Engineer: The target is a bacterial transcriptional regulator, and the sequence may be just one domain of it. The binder is a 67-residue minibinder.
Target sequence: MSEKPIPKPTDSELEILQVLWQHGPSTVRFVNDQLSQKREVGYTTTLKILQLMLDKVLVLREDDSKTHVYRAAVREEETQGLLLDRFVDAAFGGSAMKLVMQALGTRSTSSDELAQIRGLLNEIEQQRRSTSNDSSDEPA
Starting binder, the first parent: SEELRRKVELAERLGERGPVSEPTREILIPAKFFYRYSVRKGSPIAELLAEIAADTFLGNFAAERAQ

A model of the two together, with the target as the first chain:
């Protein structure tokens, strides 16, 4: 088996995760009803996506004899970090510095917002060092 | 805010209809995620990230069409 990378949710999978984070454990019918408020999507499609998400361990299925209830297996905060990484990679070639420079260039960025961005970037940097194996435990 | 909402909705429509490069399409996912998170949580940082991502998507979309 290859490495065990962090799951990469698709847009449809993220929509479902957002339903589960907002409403808690939910049936396929409930998830489909929530998605259908925003766009046309069929029950069978929603079921297929949930089954794929179960295989990727993005969701867990509660044990129930007749009705399957799904809950998110990933935390919204952890997914936020993953999406920030994808965004930085796609838009800035992996350079967190370029993101910070863009944020400093916007007219709407406050000192508080910049501090929060710095915190997120430090978390990402720390995660990357832990994954790379050769990091020391110097971080505070 | 309402301006960011319209921007994210425009980006979503353009990503569904027009041909965009894969790197540009990859920007749309976090734009939508951070926007929805900002609305639900009231997070100023998520709002800023959504705005930067939407602006980047729209700028890249326009540049790709100008080719």
């Amino acid at each position: 088996m290859s490495e065990k990378p962090i799951p990469k949710p698709t847009d449809s999978e993220l929509e479902i995760l957002q339903v589960l984070w907002q409403h808690g454990p939910s049936t396929v019918r409930f998830v489909n009803d929530q998605l259908s408020q925003k766009r046309e999507v069929g029950y069978t499609t929603t079921l297929k996506i949930l089954q794929l998400m179960l295989d990727k361990v993005l969701v867990l299925r509660e044990d129930d004899s007749k009705t399957h209830v799904y809950r998110a297996a990933v935390r919204e905060e952890e997914t936020q970090g993953l999406l920030l990484d994808r965004f930085v990679d796609a838009a800035f070639g992996g350079s967190a510095m370029k993101l910070v420079m863009q944020a400093l260039g916007t007219r709407s960025t406050s000192s508080d917002e910049l501090a929060q961005i710095r915190g997120l970037l430090n978390e990402i940097e720390q995660q990357r060092r832990s994954t790379s194996n050769d990091s020391s435990d110097e971080p505070a | 805010s309402e301006e960011l909402r319209r921007k994210v909705e425009l980006a979503e429509r353009l990503g569904e209809r027009g041909p965009v490069s894969e790197p540009t399409r990859e920007i749309l996912i976090p734009a939508k995620f951070f926007y929805r998170y900002s609305v639900r949580k009231g997070s100023p940082i998520a709002e800023l990230l959504a705005e930067i991502a939407a602006d980047t998507f729209l700028g890249n979309f326009a540049a790709e069409r100008a080719q």
Every structure and every binding outcome discussed here is computed, not measured, so only experiments could confirm them.

Engineer: The first candidate carries two mutations in the binder's helix 3, I45G and I52K. Following them, how does its predicted binding compare with the parent's?

Analyst: It is predicted to bind far worse, so the parent stays. In the parent, I45 touches target Q116 and I117, while I52 sits against target F87, L99 and A103. The model finds no reliable placement for the candidate. A likely reason is that lysine brings a charge to a nonpolar patch while glycine removes a side chain altogether, but the pair can't be separated here.

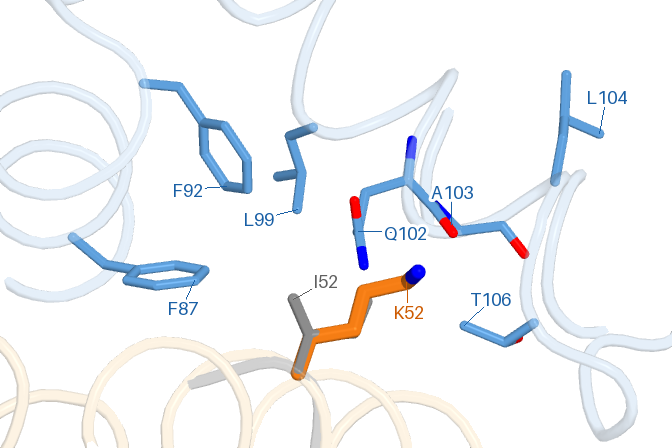
Close-up of I52K laid onto the parent's pose, with the old side chain in gray, the new one in orange and target residues F87, F92, L99, Q102, A103, L104 and T106 in blue. Only one of the repeated predictions is pictured each time, with dashes for its possible hydrogen bonds; the description keeps to bonds found in a majority of the models.

Engineer: Next is F33L, in the binder's helix 2. Is this mutation likely to hurt the predicted interaction with the target?

Analyst: Yes, it is predicted to hurt it badly, and the parent is kept. F33 lies among target L14, Q18, W21, Q80 and L83, a mostly nonpolar pocket with an aromatic residue in it. With leucine, the predicted complex is no longer well defined. Leucine is still nonpolar, so the loss probably reflects the missing aromatic ring and its bulk.

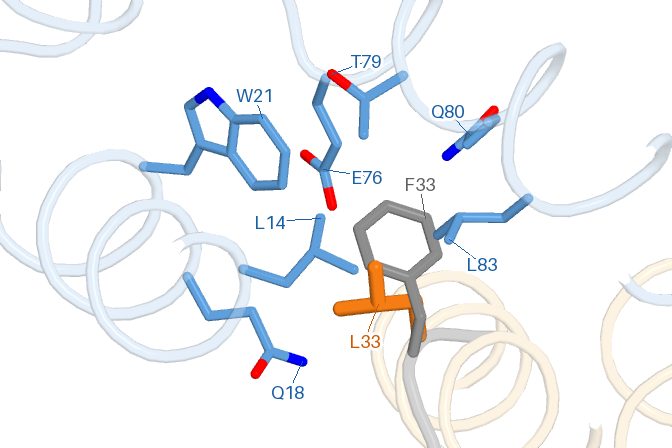
Close-up of F33L with target residues L14, Q18, W21, E76, T79, Q80 and L83.

Engineer: The following candidate pairs I27V in helix 2 with L48Q in helix 3. After these mutations, does predicted binding to the target go down?

Analyst: Yes, it is expected to go down, and by a large margin, so neither mutation is carried forward. In the parent, I27 packs against target F87, A90 and A91, and L48 rests on target T109. The candidate's pose can't be trusted, so its new contacts are unknown. I27V trims a nonpolar side chain and L48Q makes one polar; either could be costly, and this candidate doesn't show which is.

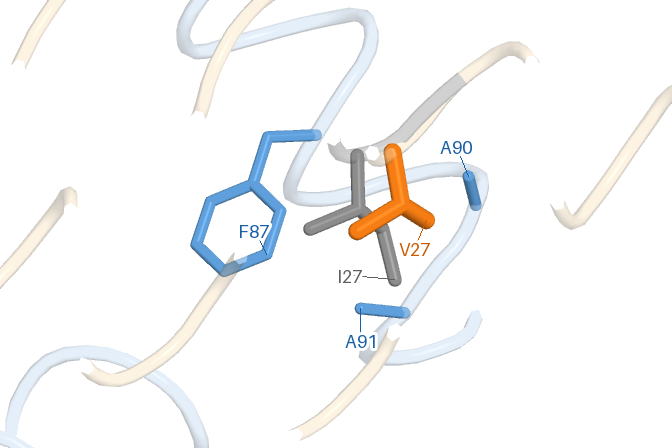
Close-up of I27V with target residues F87, A90 and A91.

Engineer: Now a single mutation, E26S, in helix 2. In which direction does it push predicted binding?

Analyst: Downward, and steeply, according to the model; the parent remains. E26 forms a salt bridge with target R86. Serine is polar but uncharged, so it can't replace that ionic pairing, and the model offers no dependable pose with it. The lost charge is the likeliest explanation.

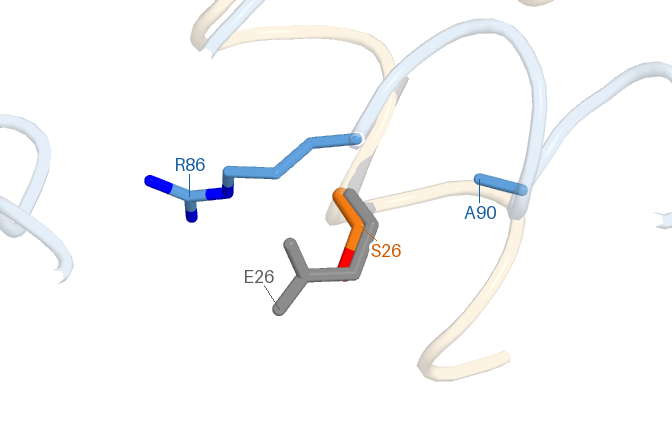
Close-up of E26S laid onto the parent's pose, with target residues R86 and A90.

Engineer: Take E26G together with I52D, one in each of those helices. Do they improve predicted binding, or are they a liability?

Analyst: They are a liability in the predictions, and a large one, so the parent is unchanged. E26 supplies the salt bridge to target R86, and I52 covers target F87, L99 and A103. Neither contact can be confirmed in the candidate, whose placement is uncertain. Glycine has no charge to offer R86, and aspartate puts one beside nonpolar residues, so both changes look unfavorable, though their shares can't be told apart.

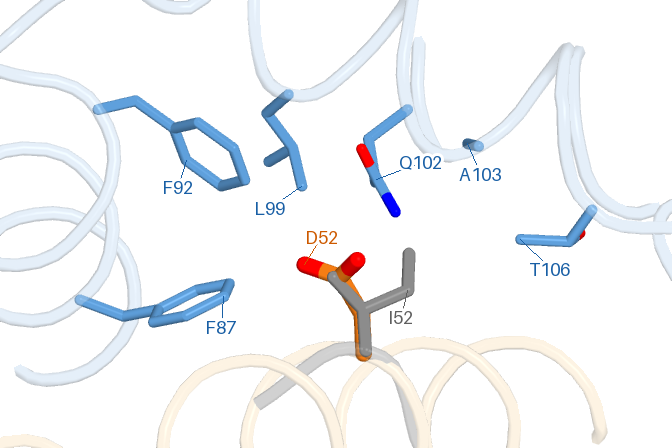
Close-up of I52D laid onto the parent's pose, with target residues F87, F92, L99, Q102, A103 and T106.

Engineer: Then R40A, further along helix 2. How does the candidate compare with the parent in predicted binding?

Analyst: It is predicted to bind about equally well, so the parent is kept. R40 packs on target Q22 and makes a salt bridge with target E76. Alanine makes no lasting contact with the target. Losing a salt bridge at no predicted cost suggests that this one adds little, perhaps because it is exposed to water.

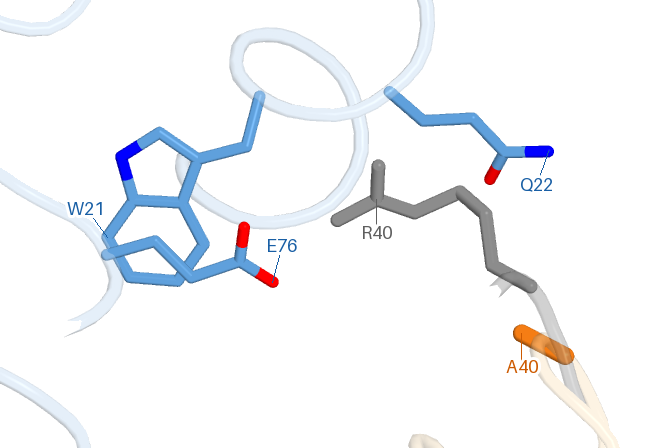
Close-up of R40A with target residues W21, Q22 and E76.

Engineer: Position 52 again, this time alone, with I52Y. Is that likely to harm the predicted interaction?

Analyst: Yes, severe harm is predicted, and the parent stands. I52 fits against target F87, L99 and A103 from the binder's helix 3. With tyrosine, the model can't settle on a binding pose. Tyrosine is much larger than isoleucine and carries a hydroxyl, so it probably doesn't fit this space, even though its ring might seem a natural partner for F87.

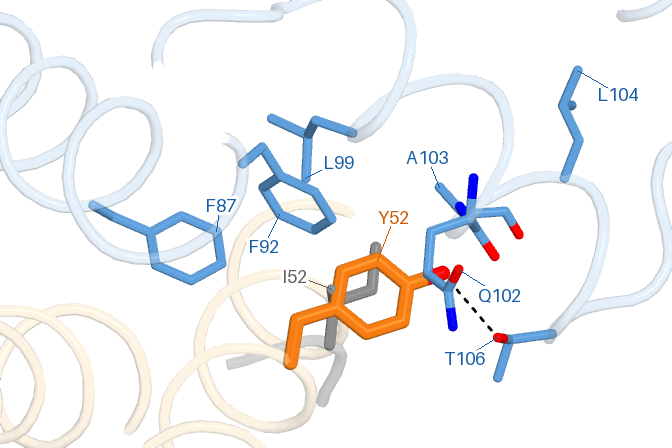
Close-up of I52Y with target residues F87, F92, L99, Q102, A103, L104 and T106.

Engineer: Back in helix 2, consider F34G. Does predicted binding fall after this mutation?

Analyst: Yes, it falls a long way in the model, and the parent is retained. F34 packs on target L83 and L84. Glycine has no side chain to cover those leucines, and the predicted pose becomes unreliable. The simplest inference is a loss of nonpolar contact, though glycine may also loosen the helix.

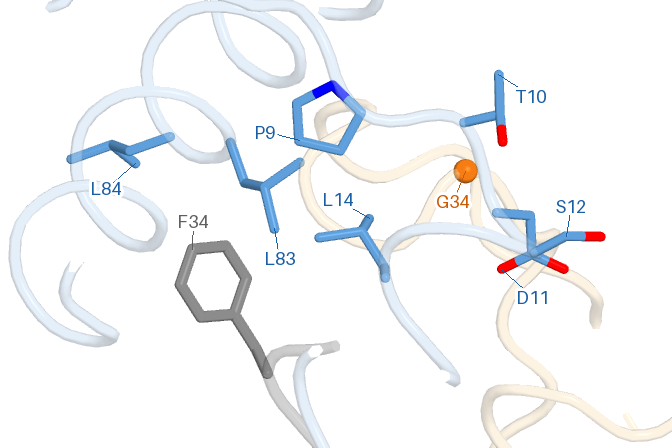
Close-up of F34G laid onto the parent's pose, with target residues P9, T10, D11, S12, L14, L83 and L84.

Engineer: The next candidate combines E26Q in helix 2 with A53L in helix 3. Which way do they move predicted binding?

Analyst: Sharply down, by the model's estimate, so the parent doesn't change. E26 pairs with target R86, and A53 sits against target F87. No credible arrangement emerges for the pair of mutations. Glutamine keeps roughly the size of glutamate but loses its charge, while leucine adds bulk where a small residue sat. Either could be responsible.

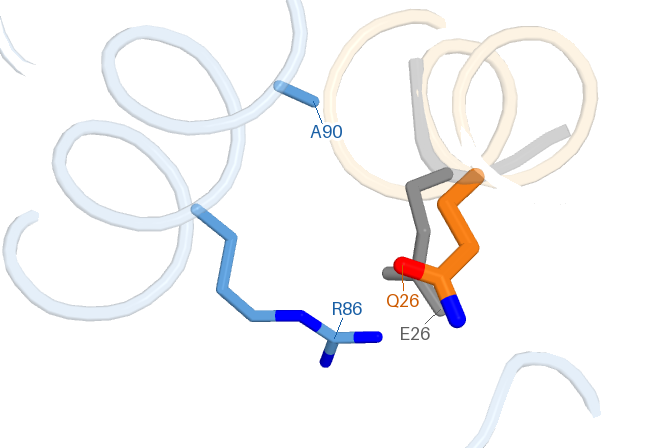
Close-up of E26Q laid onto the parent's pose, with target residues R86 and A90.

Engineer: Consider Y37Q, in helix 2. Is it an improvement in predicted binding, or a liability?

Analyst: It is a predicted improvement, so Y37Q is carried forward into a new parent. Y37 packs on target E76 and Q80; Q37 instead hydrogen-bonds to Q80. Nearby, the binder's R40 exchanges its salt bridge with E76 for a hydrogen bond to target Q22, and the binder's K41 takes up the salt bridge with E76. Glutamine probably suits these polar neighbors better than an aromatic ring does.

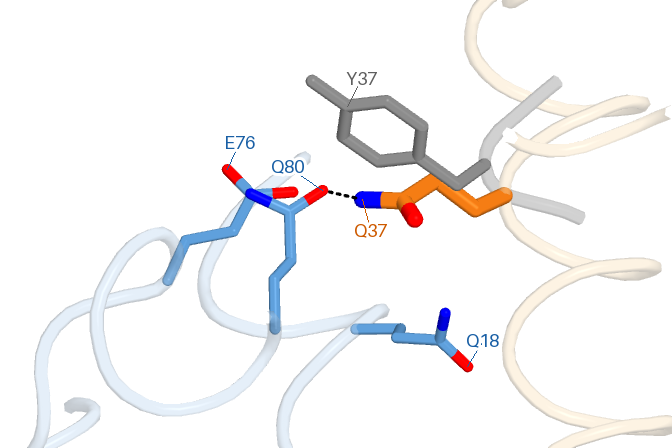
Close-up of Y37Q with target residues Q18, E76 and Q80.

Engineer: With Y37Q in the parent, the next mutation is L28G, also in helix 2. How does predicted binding compare now?

Analyst: It is predicted to be far weaker than the parent's, so L28 stays. The contacts don't explain this, because L28 has no steady contact with the target to lose. The candidate nevertheless has no trustworthy pose. The damage may lie within the binder itself, since glycine is flexible and tends to destabilize helices.

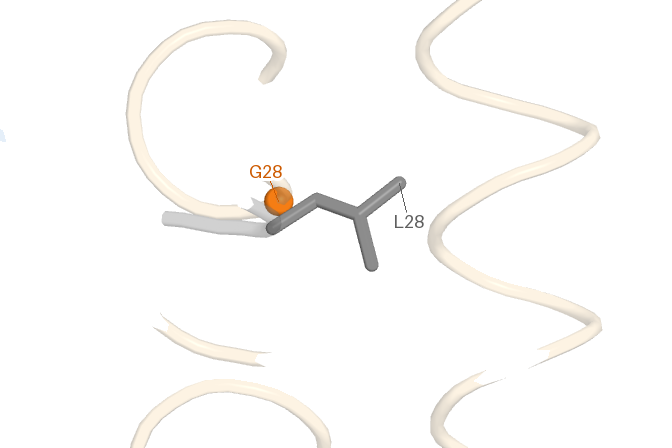
Close-up of L28G, with no target residue close enough to be drawn.

Engineer: Two mutations in helix 3 come together next, P44A and T56I. Are they likely to hurt the predicted interaction?

Analyst: No, they are predicted to help, and both join the parent. Position 44 has no steady target contact before or after. T56 touches target A91, whereas I56 reaches F87, A91 and F92. Elsewhere, Q37 gains a hydrogen bond to target Q18, and R40 regains its salt bridge with E76. Isoleucine's larger nonpolar surface matches its new neighbors, but P44A may contribute too, and the two are never tested apart.

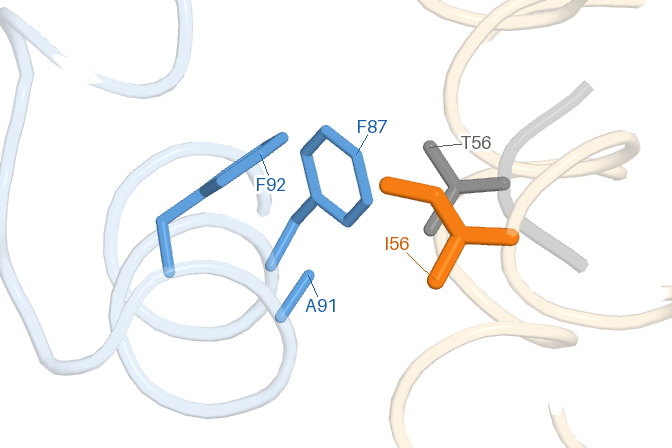
Close-up of T56I with target residues F87, A91 and F92.

Engineer: From that parent, the next candidate has L49Y and A53E, both in helix 3. Does predicted binding drop?

Analyst: Yes, it drops heavily in the predictions, and neither mutation is kept. L49 packs on target L84 and L99; Y49 keeps only L84. Position 53 still touches target F87 after the change to glutamate. Q37 loses its hydrogen bond to Q18, and I45 its contact with Q116. These losses look modest beside the size of the drop. A charge placed against F87 is one plausible cause, but the pair leaves it unproven.

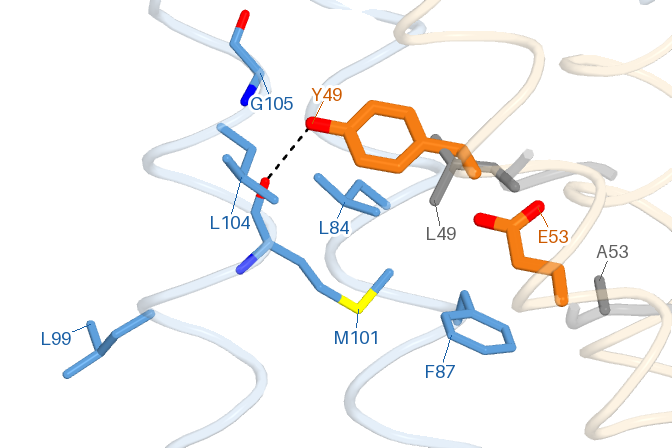
Close-up of L49Y and A53E with target residues L84, F87, L99, M101, L104 and G105.

Engineer: I45V trims a side chain near the start of helix 3. Where does it push predicted binding?

Analyst: Nowhere much; it is predicted to stay level, and the parent keeps I45. I45 packs on target Q116 and I117, and V45 holds no steady contact there. The salt bridge between the binder's E51 and target R107 also disappears. Since the prediction barely responds, these contacts probably contribute little.

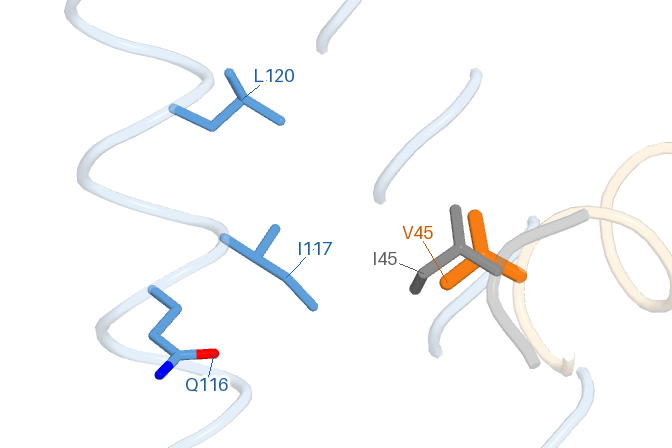
Close-up of I45V with target residues Q116, I117 and L120.

Engineer: Now P30A, in helix 2. Does it improve predicted binding, or is it a liability?

Analyst: It improves predicted binding, and P30A enters the parent. P30 packs on target L83 and F87, while A30 keeps only F87. The binder's P23 gains a contact with target A90, and E51 again loses its salt bridge with R107. Contacts alone don't account for the gain. Alanine generally suits a helix better than proline, so a more settled helix is a reasonable guess.

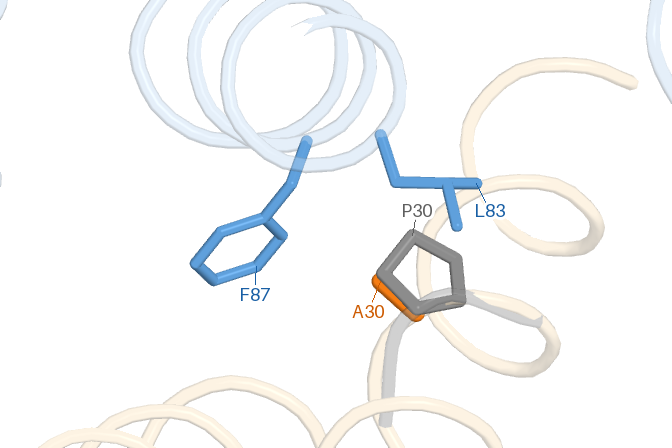
Close-up of P30A with target residues L83 and F87.

Engineer: Position 49 returns alone, as L49F. How does this candidate compare with the updated parent?

Analyst: The two are predicted to bind about equally well, so L49 remains. Both leucine and phenylalanine pack on target L84 and L99. One nonpolar side chain replaces another and the contacts survive, which fits the level result.

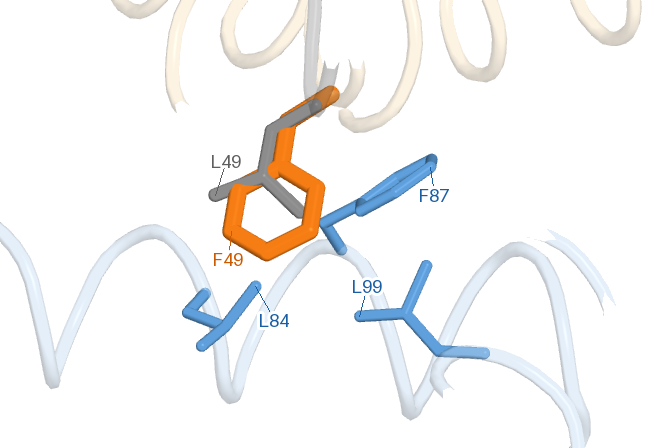
Close-up of L49F with target residues L84, F87 and L99.

Engineer: And position 53 alone, with A53N. Would it harm the predicted interaction?

Analyst: Yes, the predicted harm is large, and the parent keeps A53. The alanine sits against target F87. Asparagine is larger and polar, and the model has no firm pose for it. A poor match to the nonpolar F87 is the likely reason.

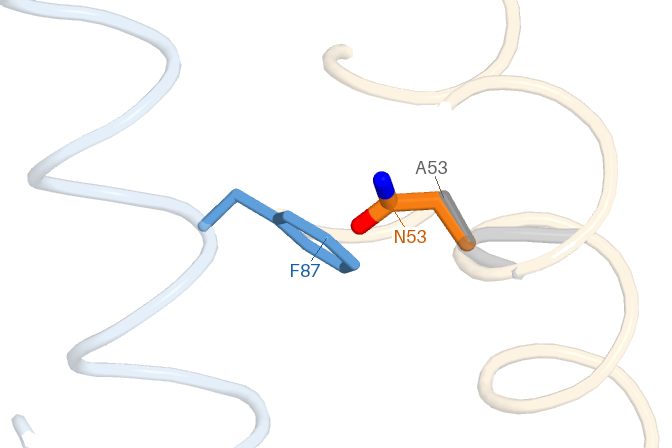
Close-up of A53N laid onto the parent's pose, with target residue F87.

Engineer: Another helix 3 pair is L48I with I52M. Does predicted binding decline after these mutations?

Analyst: No, it is expected to hold level, and the parent is unchanged. L48 packs on target A103 and R107; I48 keeps only R107. I52 touches target F87, F92, L99 and A103, and M52 keeps all four while adding Q102. All the side chains involved are nonpolar, which probably explains why the change is tolerated, although a small gain and a small loss could also cancel.

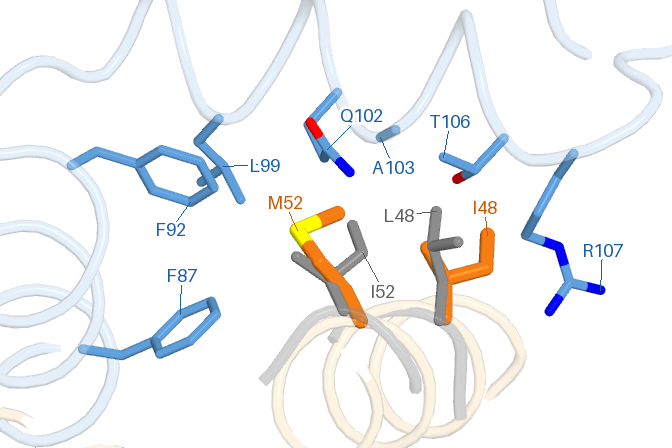
Close-up of L48I and I52M with target residues F87, F92, L99, Q102, A103, T106 and R107.

Engineer: Which design is the overall best, then?

Analyst: The parent that stands at the end, carrying P30A, Y37Q, P44A and T56I. It is predicted to bind far better than the starting design.
Final binder: SEELRRKVELAERLGERGPVSEPTREILIAAKFFYRQSVRKGSAIAELLAEIAADIFLGNFAAERAQ

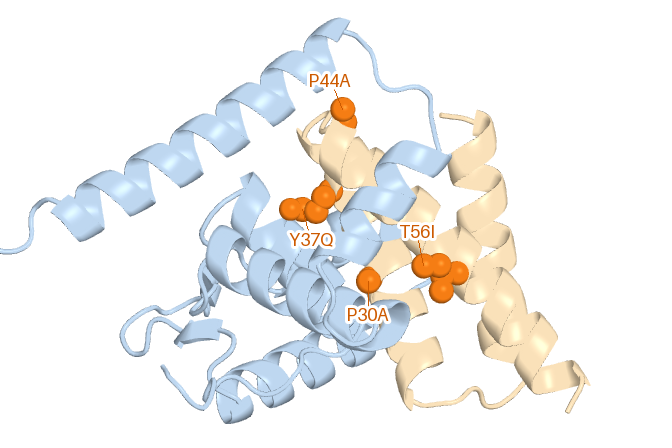
The whole final complex, with the target in pale blue, the binder in pale orange and the side chains that differ from the start as orange spheres.

Engineer: What does this target want from a binder?

Analyst: The predictions favor two helices that cover a nonpolar strip on the target and place charges around its edges. In helix 2, F33 should stay aromatic, since even leucine fails among L14, W21 and L83. F34 needs a side chain to cover L83 and L84, though only glycine is tried there. I27 covers F87, A90 and A91, but its one variant comes paired, so its need for isoleucine is unsettled.

In helix 3, position 52 favors a slim nonpolar side chain: isoleucine works and methionine is tolerated alongside L48I, while tyrosine fails alone and lysine and aspartate fail in pairs. Position 49 accepts leucine or phenylalanine. Position 53 is best left as alanine, because asparagine fails alone, and leucine and glutamate fail in company. I56 adds nonpolar contact with A91 and F92, though it shares its credit with P44A.

Around the edges, charge should oppose charge. E26 is worth keeping: serine fails alone, and its modelled partner is R86 at the start but K8 in the final design. K32 and R36 face the acidic D11, a sensible match that no mutation tests. Near E76 and Q80, glutamine at position 37 is favored over tyrosine, while R40 looks dispensable, at least in the starting design.

The main things to avoid are charge or excess bulk against F87 and L99, and glycine within the helices. L28 shows that a residue can matter to the prediction without touching the target, and P30A that a gain can come without more contact at the mutated position.